A lysine near the C-terminus of shikimate kinase from Bacillota does double duty at this site, pairing its charge with an aspartate of the starting nanobody while resting against one of its leucines. All structures here are computer models, and every effect on binding is predicted from them rather than measured.

Target sequence: MNKNIVLIGMPGCGKSTLSKIMAKRLNKPVIDMDDYIESHEEKTIKEMFDISEAFFRDVESKYSILLGELNSHIIATGGGIVKRKENITNLKKNSVIVFINRPVDDIVGDIDVRTRPLLSKGVEAVYSLYNERIHLYKGYCDIEINNVGEIQKVADLIIEKVQLYKVENNQ

Starting nanobody: EVQLVESGGGLVQPGRSLTLSCAASGSTISDKIMGWYRQAPGKQRELVAAIARGRTVYADSVKGRFTISRDNAKNSIYLQMNSLRPEDTALYYCARLNLKDLSYDYWGQGTQVTVSS

In silico complex, binder last:
């Protein structure tokens, strides 16, 4: 039974793009967790945050349970998945957790702030969010990858590191 | 500090064999991911073979021709390369990898393998 590959990292770190490239190369299904949540709740992430952040985080935790029970999926998560340890516990049930570490300066340069409510407060908010979360991403992951250079090569490197993870862990 | 020293490269005719060695110092390798990588001129570095806890993985291009092994007593890994082809020409690197913390990845300086008539 094959584990899922779960991508974690900052908003704008490349999780969505990398997950699609990897899914195609590995011939595996892909889920963007935020899209999955929006579709099944019939509400946008912004609408859920307008109720409260806690409301969205409760919904996110519910879906971490559901998605953690899947097999052989590539799952891109929202940047805040690491704010609750239980989400990581639920996902690790049957997943390898990959931290996509993209330089914060590159994230700032590329982010469309209108589509990311936590980043709508500008450049300083991005750096503050990074400082708040970097230790969580590093602490929770099984594999760390630097997203620098050509995106296709980064996807190849992730696939290679997952292969090495399986060798190390007798899978 | 961890050091990895490759040896055993050279010029060899197609169809022949070579054995590469990598001696590690500064830390034991018995519980680590160890690998052989190669980089041909103008090409991207690629994984050739890796070993951890007795399990192995190989690049498709070398399966059945190359064998990675580890000798914990000598703190060394080896790459037996049989049926060598011109496309195996590359600088071969030994690596010790830590998937969770890249600051603990260690690389050797490489040993050249040239397969030519």
């Amino acid at each position: 039974m094959n584990k899922n590959i779960v991508l974690i990292g900052m908003p704008g770190c490349g999780k969505s793009t990398l997950s699609k490239i990897m899914a195609k190369r590995l011939n595996k299904p892909v889920i963007d967790m935020d899209d999955y949540i929006e579709s099944h709740e019939e509400k946008t992430i912004k609408e859920m945050f307008d109720i409260s952040e806690a409301f969205f985080r409760d919904v996110e935790s519910k879906y971490s349970i559901l998605l953690g029970e899947l097999n052989s999926h590539i799952i891109a998560t929202g940047g805040g998945i690491v704010k609750r340890k239980e989400n990581i516990t639920n996902l690790k049930k049957n997943s390898v957790i990959v931290f996509i570490n993209r330089p914060v300066d590159d994230i700032v340069g590329d982010i469309d702030v209108r589509t990311r409510p936590l980043l709508s407060k500008g450049v300083e908010a991005v750096y503050s969010l990074y400082n708040e979360r970097i230790h969580l991403y590093k602490g929770y992951c099984d594999i760390e990858i630097n997203n620098v250079g050509e995106i296709q090569k980064v996807a190849d490197l992730i696939i290679e590191k997952v292969q090495l993870y399986k060798v190390e862990n007798n899978q | 500090e961890v050091q990895l020293v490759e040896s055993g490269g050279g010029l060899v005719q197609p169809g022949r064999s070579l054995t590469l060695s990598c001696a590690a110092s500064g830390s034991t390798i018995s519980d680590k991911i160890m690998g052989w990588y190669r980089q041909a001129p103008g090409k991207q570095r690629e994984l050739v073979a890796a070993i951890a806890r007795g399990r192995t993985v190989y690049a498709d291009s070398v399966k059945g021709r190359f064998t990675i092994s580890r000798d914990n007593a000598k703190n060394s890994i080896y790459l037996q390369m049989n049926s060598l082809r011109p496309e195996d020409t590359a600088l071969y690197y030994c690596a010790r990898l830590n998937l969770k913390d890249l600051s603990y990845d260690y690389w050797g300086q490489g040993t050249q393998v040239t397969v030519s008539s």

Numbering is sequential along each chain and follows no antibody scheme. That lysine is the target's Lys161, and the site takes in its helix, a strand bearing Glu144, and the stretch around Gly139 that leads into the strand. Each trial makes one mutation in the current lead, which at first is the starting nanobody.

## Trial 1: K100N

Is the K100N variant predicted to be the better binder? No, it is predicted to be far worse. In CDR3, the binder's Lys100 hydrogen-bonds to the backbone of target Gly139 and lies against both Gly139 and Cys141. With asparagine, the nanobody cannot be placed reliably. A short, neutral side chain may be unable to reach or satisfy that backbone.

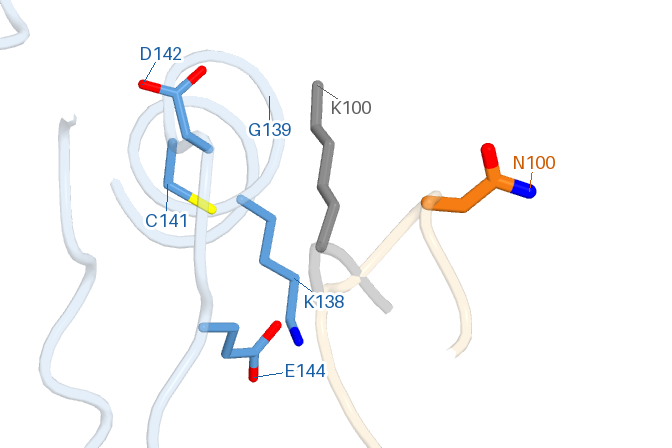
K100N is overlaid on the earlier pose, with the old side chain gray, the new one orange and target residues including Gly139 and Cys141 blue. Only one of the repeated predictions is pictured each time, with dashes for its possible hydrogen bonds; a bond that most other predictions lack is treated as absent in the text.

## Trial 2: A52S

Does A52S compromise binding relative to the current lead? Yes, the prediction is that it does. The binder's Ala52, in CDR2, touches target Val167 and Glu168, whereas serine keeps only Val167. A polar hydroxyl is probably a poor match for the hydrocarbon parts of these side chains.

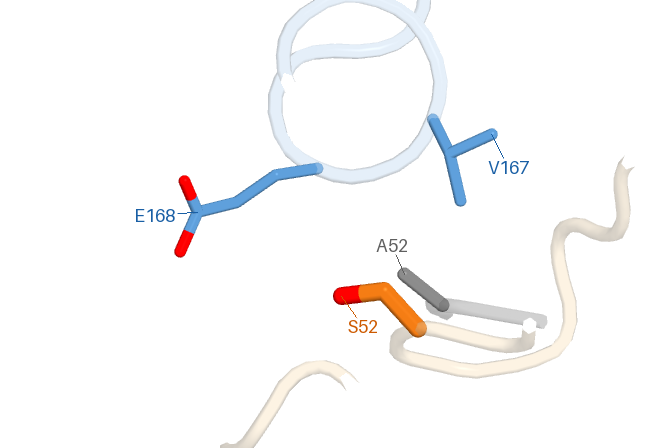
A52S is shown beside target Val167 and Glu168.

## Trial 3: A52F

How does A52F look for binding? Promising: predicted binding improves, and this variant becomes the current lead. Phenylalanine meets the same target residues as alanine, Val167 and Glu168, but its ring plausibly covers more of their surface. The gain comes even though the binder's Leu99 loses its packing against target Ile143, as Lys100 does against target Gly139.

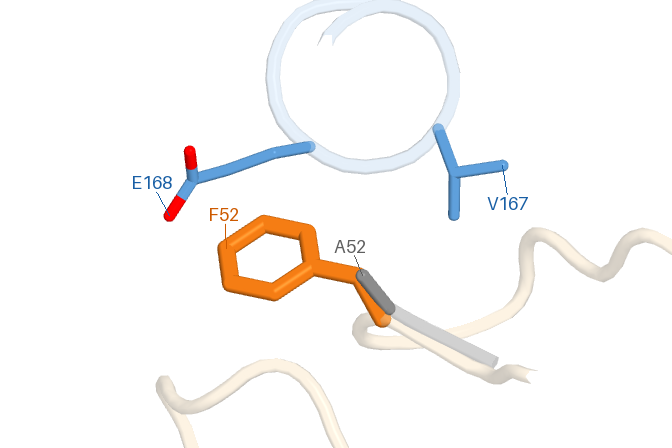
A52F appears with target Val167 and Glu168.

## Trial 4: L97I

Is L97I a good idea or a bad one for binding? A bad one, as predicted binding drops sharply. The binder's Leu97, in CDR3, only grazes target Lys161 and Leu164. Isoleucine sits more firmly against Leu164, but the nanobody shifts. Despite some new contacts along the helix, binder Ile33 and Leu99 both leave Leu164, and Leu99 loses its backbone hydrogen bond to target Glu144. Branching closer to the main chain may disturb how CDR3 is seated.

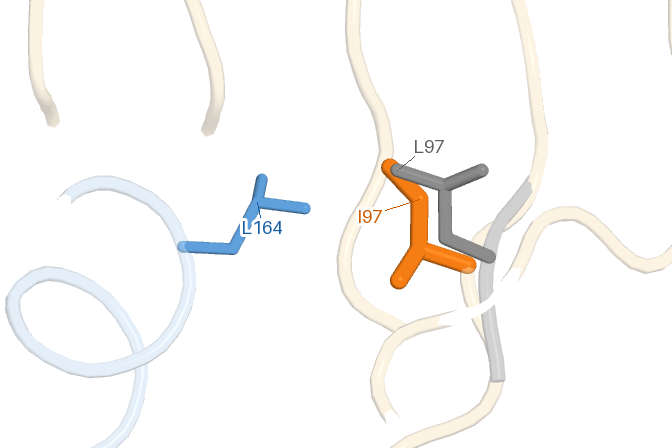
L97I is shown near target Leu164, with the old binder laid onto the new pose.

## Trial 5: K100W

Is K100W expected to make the better binder? No, a much worse one. In the current lead, Lys100 donates hydrogen bonds to the backbone of target Gly139 and Cys141. The tryptophan variant yields no trustworthy model of the complex, so its contacts are unknown. A rigid, uncharged ring seems a poor substitute for a flexible chain with a positive tip.

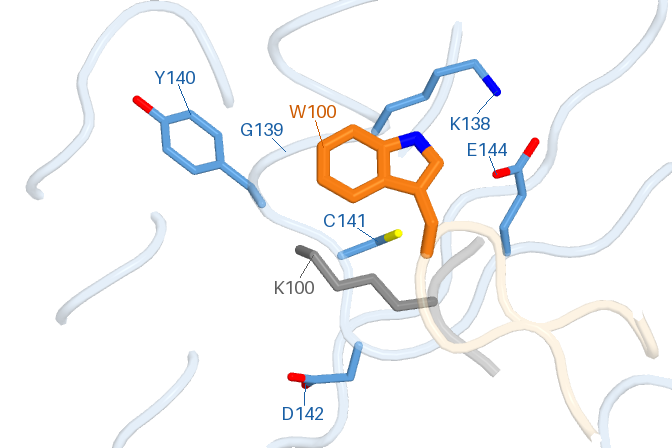
K100W is laid onto the earlier pose near target Gly139, Tyr140 and Cys141.

## Trial 6: I33W

Does I33W compromise binding? Yes, modelled binding is weaker than for the current lead. The binder's Ile33, in CDR1, rests on target Leu164 and Glu168. Tryptophan keeps both, adds Val167 and hydrogen-bonds to Glu168, while binder Val57 and Leu102 also gain contacts. However, the binder's Phe52 loses Val167. The two rings may compete for one patch, which would explain why added contacts bring no benefit.

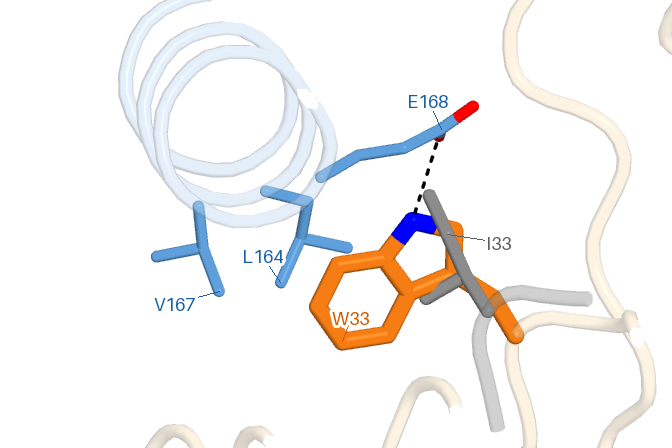
I33W is shown with target Leu164, Val167 and Glu168.

## Trial 7: R55F

What is the outlook for binding with R55F? Poor, with a large predicted loss. The binder's Arg55, in CDR2, hydrogen-bonds to the backbone of target Val167 and Glu168 and leans on Asn170. The end of a helix typically exposes carbonyl oxygens that welcome a positive donor. Phenylalanine has neither charge nor donor, which may be why no dependable binding arrangement emerges.

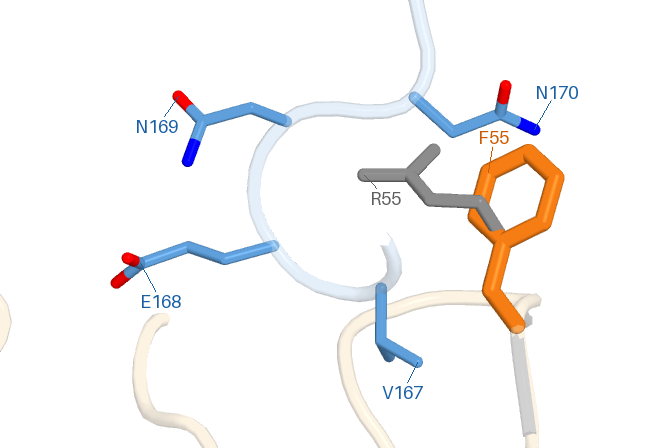
R55F is superimposed on the earlier pose beside target Val167 through Asn170.

## Trial 8: F52N

And F52N: good idea or bad idea? Bad, since computed binding falls steeply. The binder gives up the ring that covers target Val167 and Glu168, and its placement becomes uncertain. As with serine, a small polar side chain appears ill-suited to this patch.

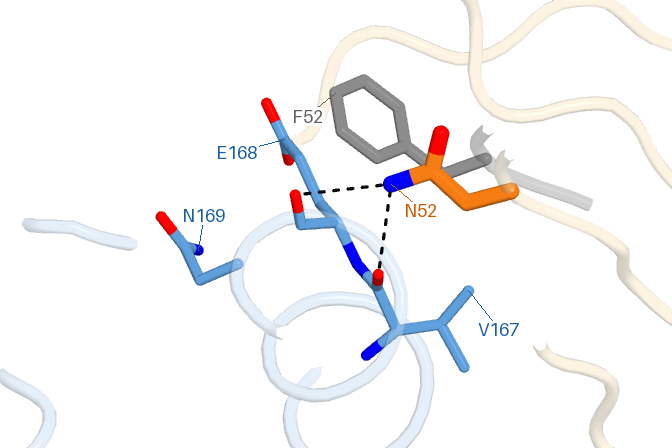
F52N appears alongside target Val167, Glu168 and Asn169.

## Trial 9: K100L

Is the K100L variant predicted to bind better than the current lead? No, far worse. Leucine offers hydrocarbon, as the stem of the binder's lysine does, but its side chain cannot hydrogen-bond to target Gly139 or Cys141. No reliable complex results, which suggests that the charged tip is what matters.

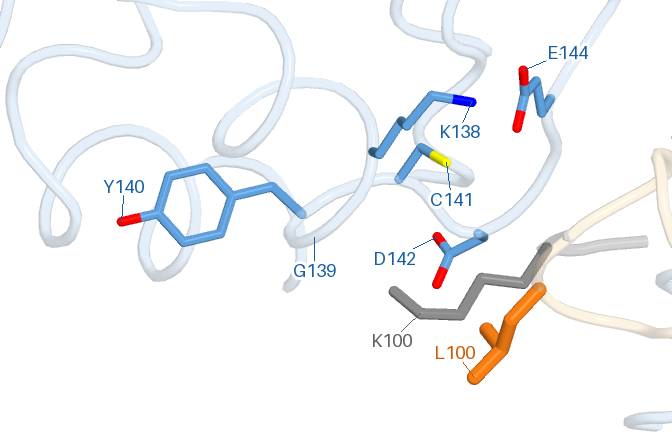
K100L is overlaid on the earlier pose near target Gly139, Cys141 and Asp142.

## Trial 10: R55Y

Does R55Y set binding back? Yes, and the predicted setback is severe. Tyrosine has a hydroxyl that could in principle replace some of the binder arginine's bonding to target Val167 and Glu168, yet this variant also lacks a credible position on the target. Arginine's charge, flexibility or geometry probably counts as well.

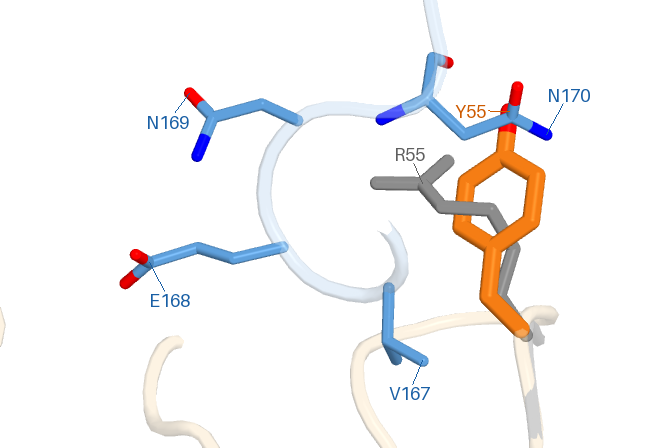
R55Y is laid onto the earlier pose next to target Val167 through Asn170.

## Trial 11: T56L

How does T56L look for binding? Unremarkable, with predicted binding about the same, so the current lead keeps threonine. Either side chain at this CDR2 position merely brushes target Val167, and extra hydrophobic bulk presumably has little to work with.

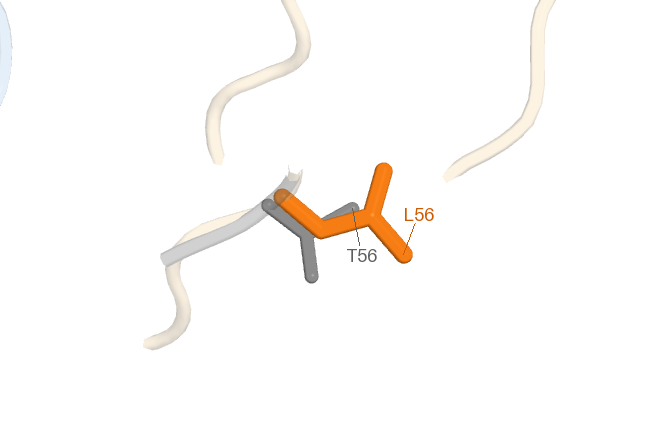
T56L is shown with no target residue close enough to be drawn.

## Trial 12: K100R

Is K100R a good or a bad idea for binding? Neither, really: predicted binding holds steady, and lysine stays. Arginine preserves the binder's hydrogen bonds to the backbone of target Gly139 and Cys141, and adds a contact with Asp142 to no evident advantage. Set beside asparagine, tryptophan and leucine, it points to a need for a long, positively charged donor.

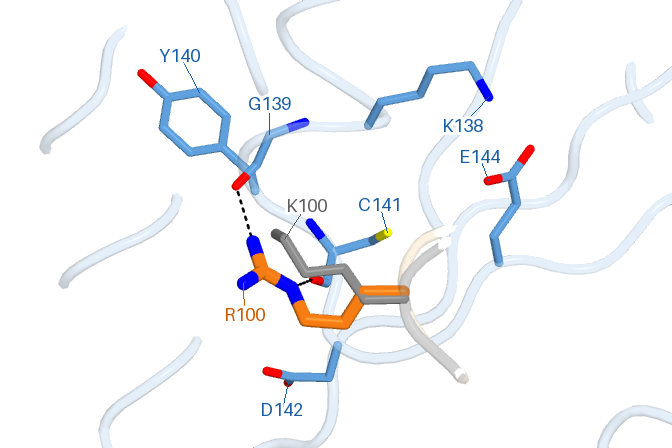
K100R is shown with target residues including Gly139, Cys141 and Asp142.

## Trial 13: F52R

Is F52R predicted to give the better binder? No, a far worse one. Arginine still lies against target Val167 and Glu168, and some packing is gained elsewhere. But the binder's Arg55 loses its hydrogen bond to Val167, and binder Ile33 and Gln44 part from target Leu164 and Lys153, respectively. Size alone seems insufficient at position 52, and another positive charge may unsettle Arg55.

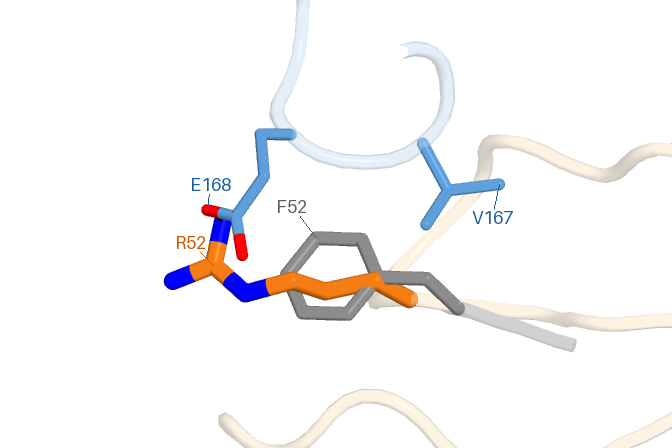
F52R appears beside target Val167 and Glu168.

## Trial 14: L102P

Does L102P compromise binding relative to the current lead? No, it is a predicted improvement, and it is carried forward with A52F. Leucine and proline at this CDR3 position both touch target Glu144, so the contacts do not explain the gain. Proline restricts the backbone and might hold the loop in a useful shape.

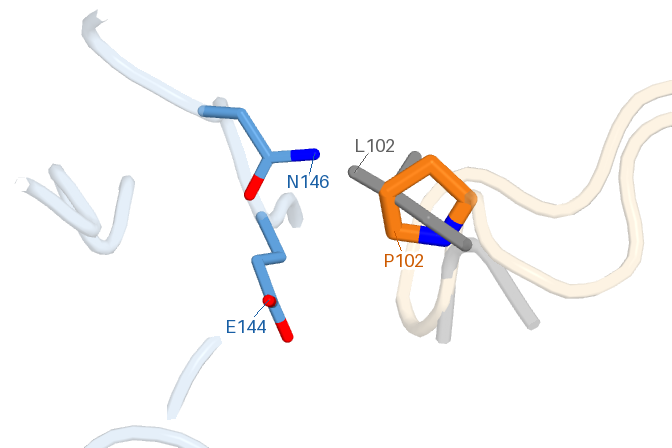
L102P is shown near target Glu144 and Asn146.

## Trial 15: V57L

How does binding fare with V57L? It is essentially unchanged in the prediction, and the mutation is not kept. The binder's Val57, in CDR2, contacts target Val167, while leucine also reaches Gln163 and Leu164. Touching more of the helix brings no apparent reward.

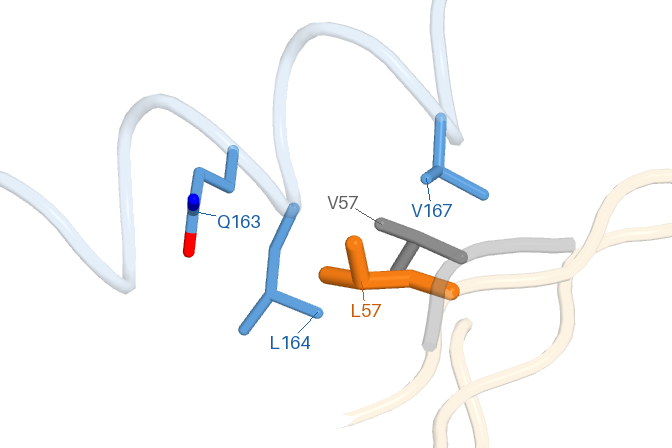
V57L appears with target Gln163, Leu164 and Val167.

## Which design comes out ahead?

The best of the series carries A52F and L102P. It is predicted to bind far better than the starting nanobody, and its interface is modelled with confidence.

Final sequence: EVQLVESGGGLVQPGRSLTLSCAASGSTISDKIMGWYRQAPGKQRELVAAIFRGRTVYADSVKGRFTISRDNAKNSIYLQMNSLRPEDTALYYCARLNLKDPSYDYWGQGTQVTVSS

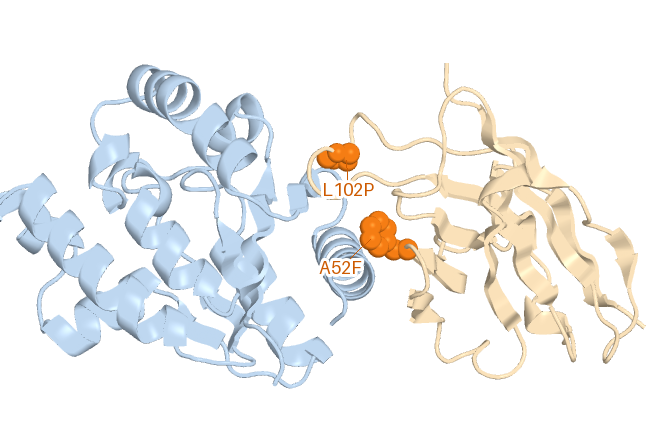
The whole final complex is shown with the target pale blue, the binder pale orange, and the A52F and L102P side chains as orange spheres.

## What does this target want from a binder?

The predictions favor long, positive side chains that hydrogen-bond to the target's backbone: arginine at binder position 55 for Val167 and Glu168, and lysine or arginine at 100 for the stretch from Lys138 to Cys141. Along the helix they favor hydrophobic cover, with binder Phe52 on target Val167 and Glu168 and binder Ile33 on target Leu164 and Glu168. In CDR3 they prefer leucine at 97 and proline at 102.

Other contacts support the modelled interface but go untested. The binder's Leu99 lies along the helix and pairs its backbone with that of target Glu144, binder Asp105 forms the salt bridge to target Lys161, and framework Tyr37 hydrogen-bonds to target Glu160.

Leucine at binder position 56 or 57 makes little predicted difference. The predictions argue against aromatic rings at 55, uncharged residues at 100, polar or positive ones at 52, tryptophan at 33 and isoleucine at 97.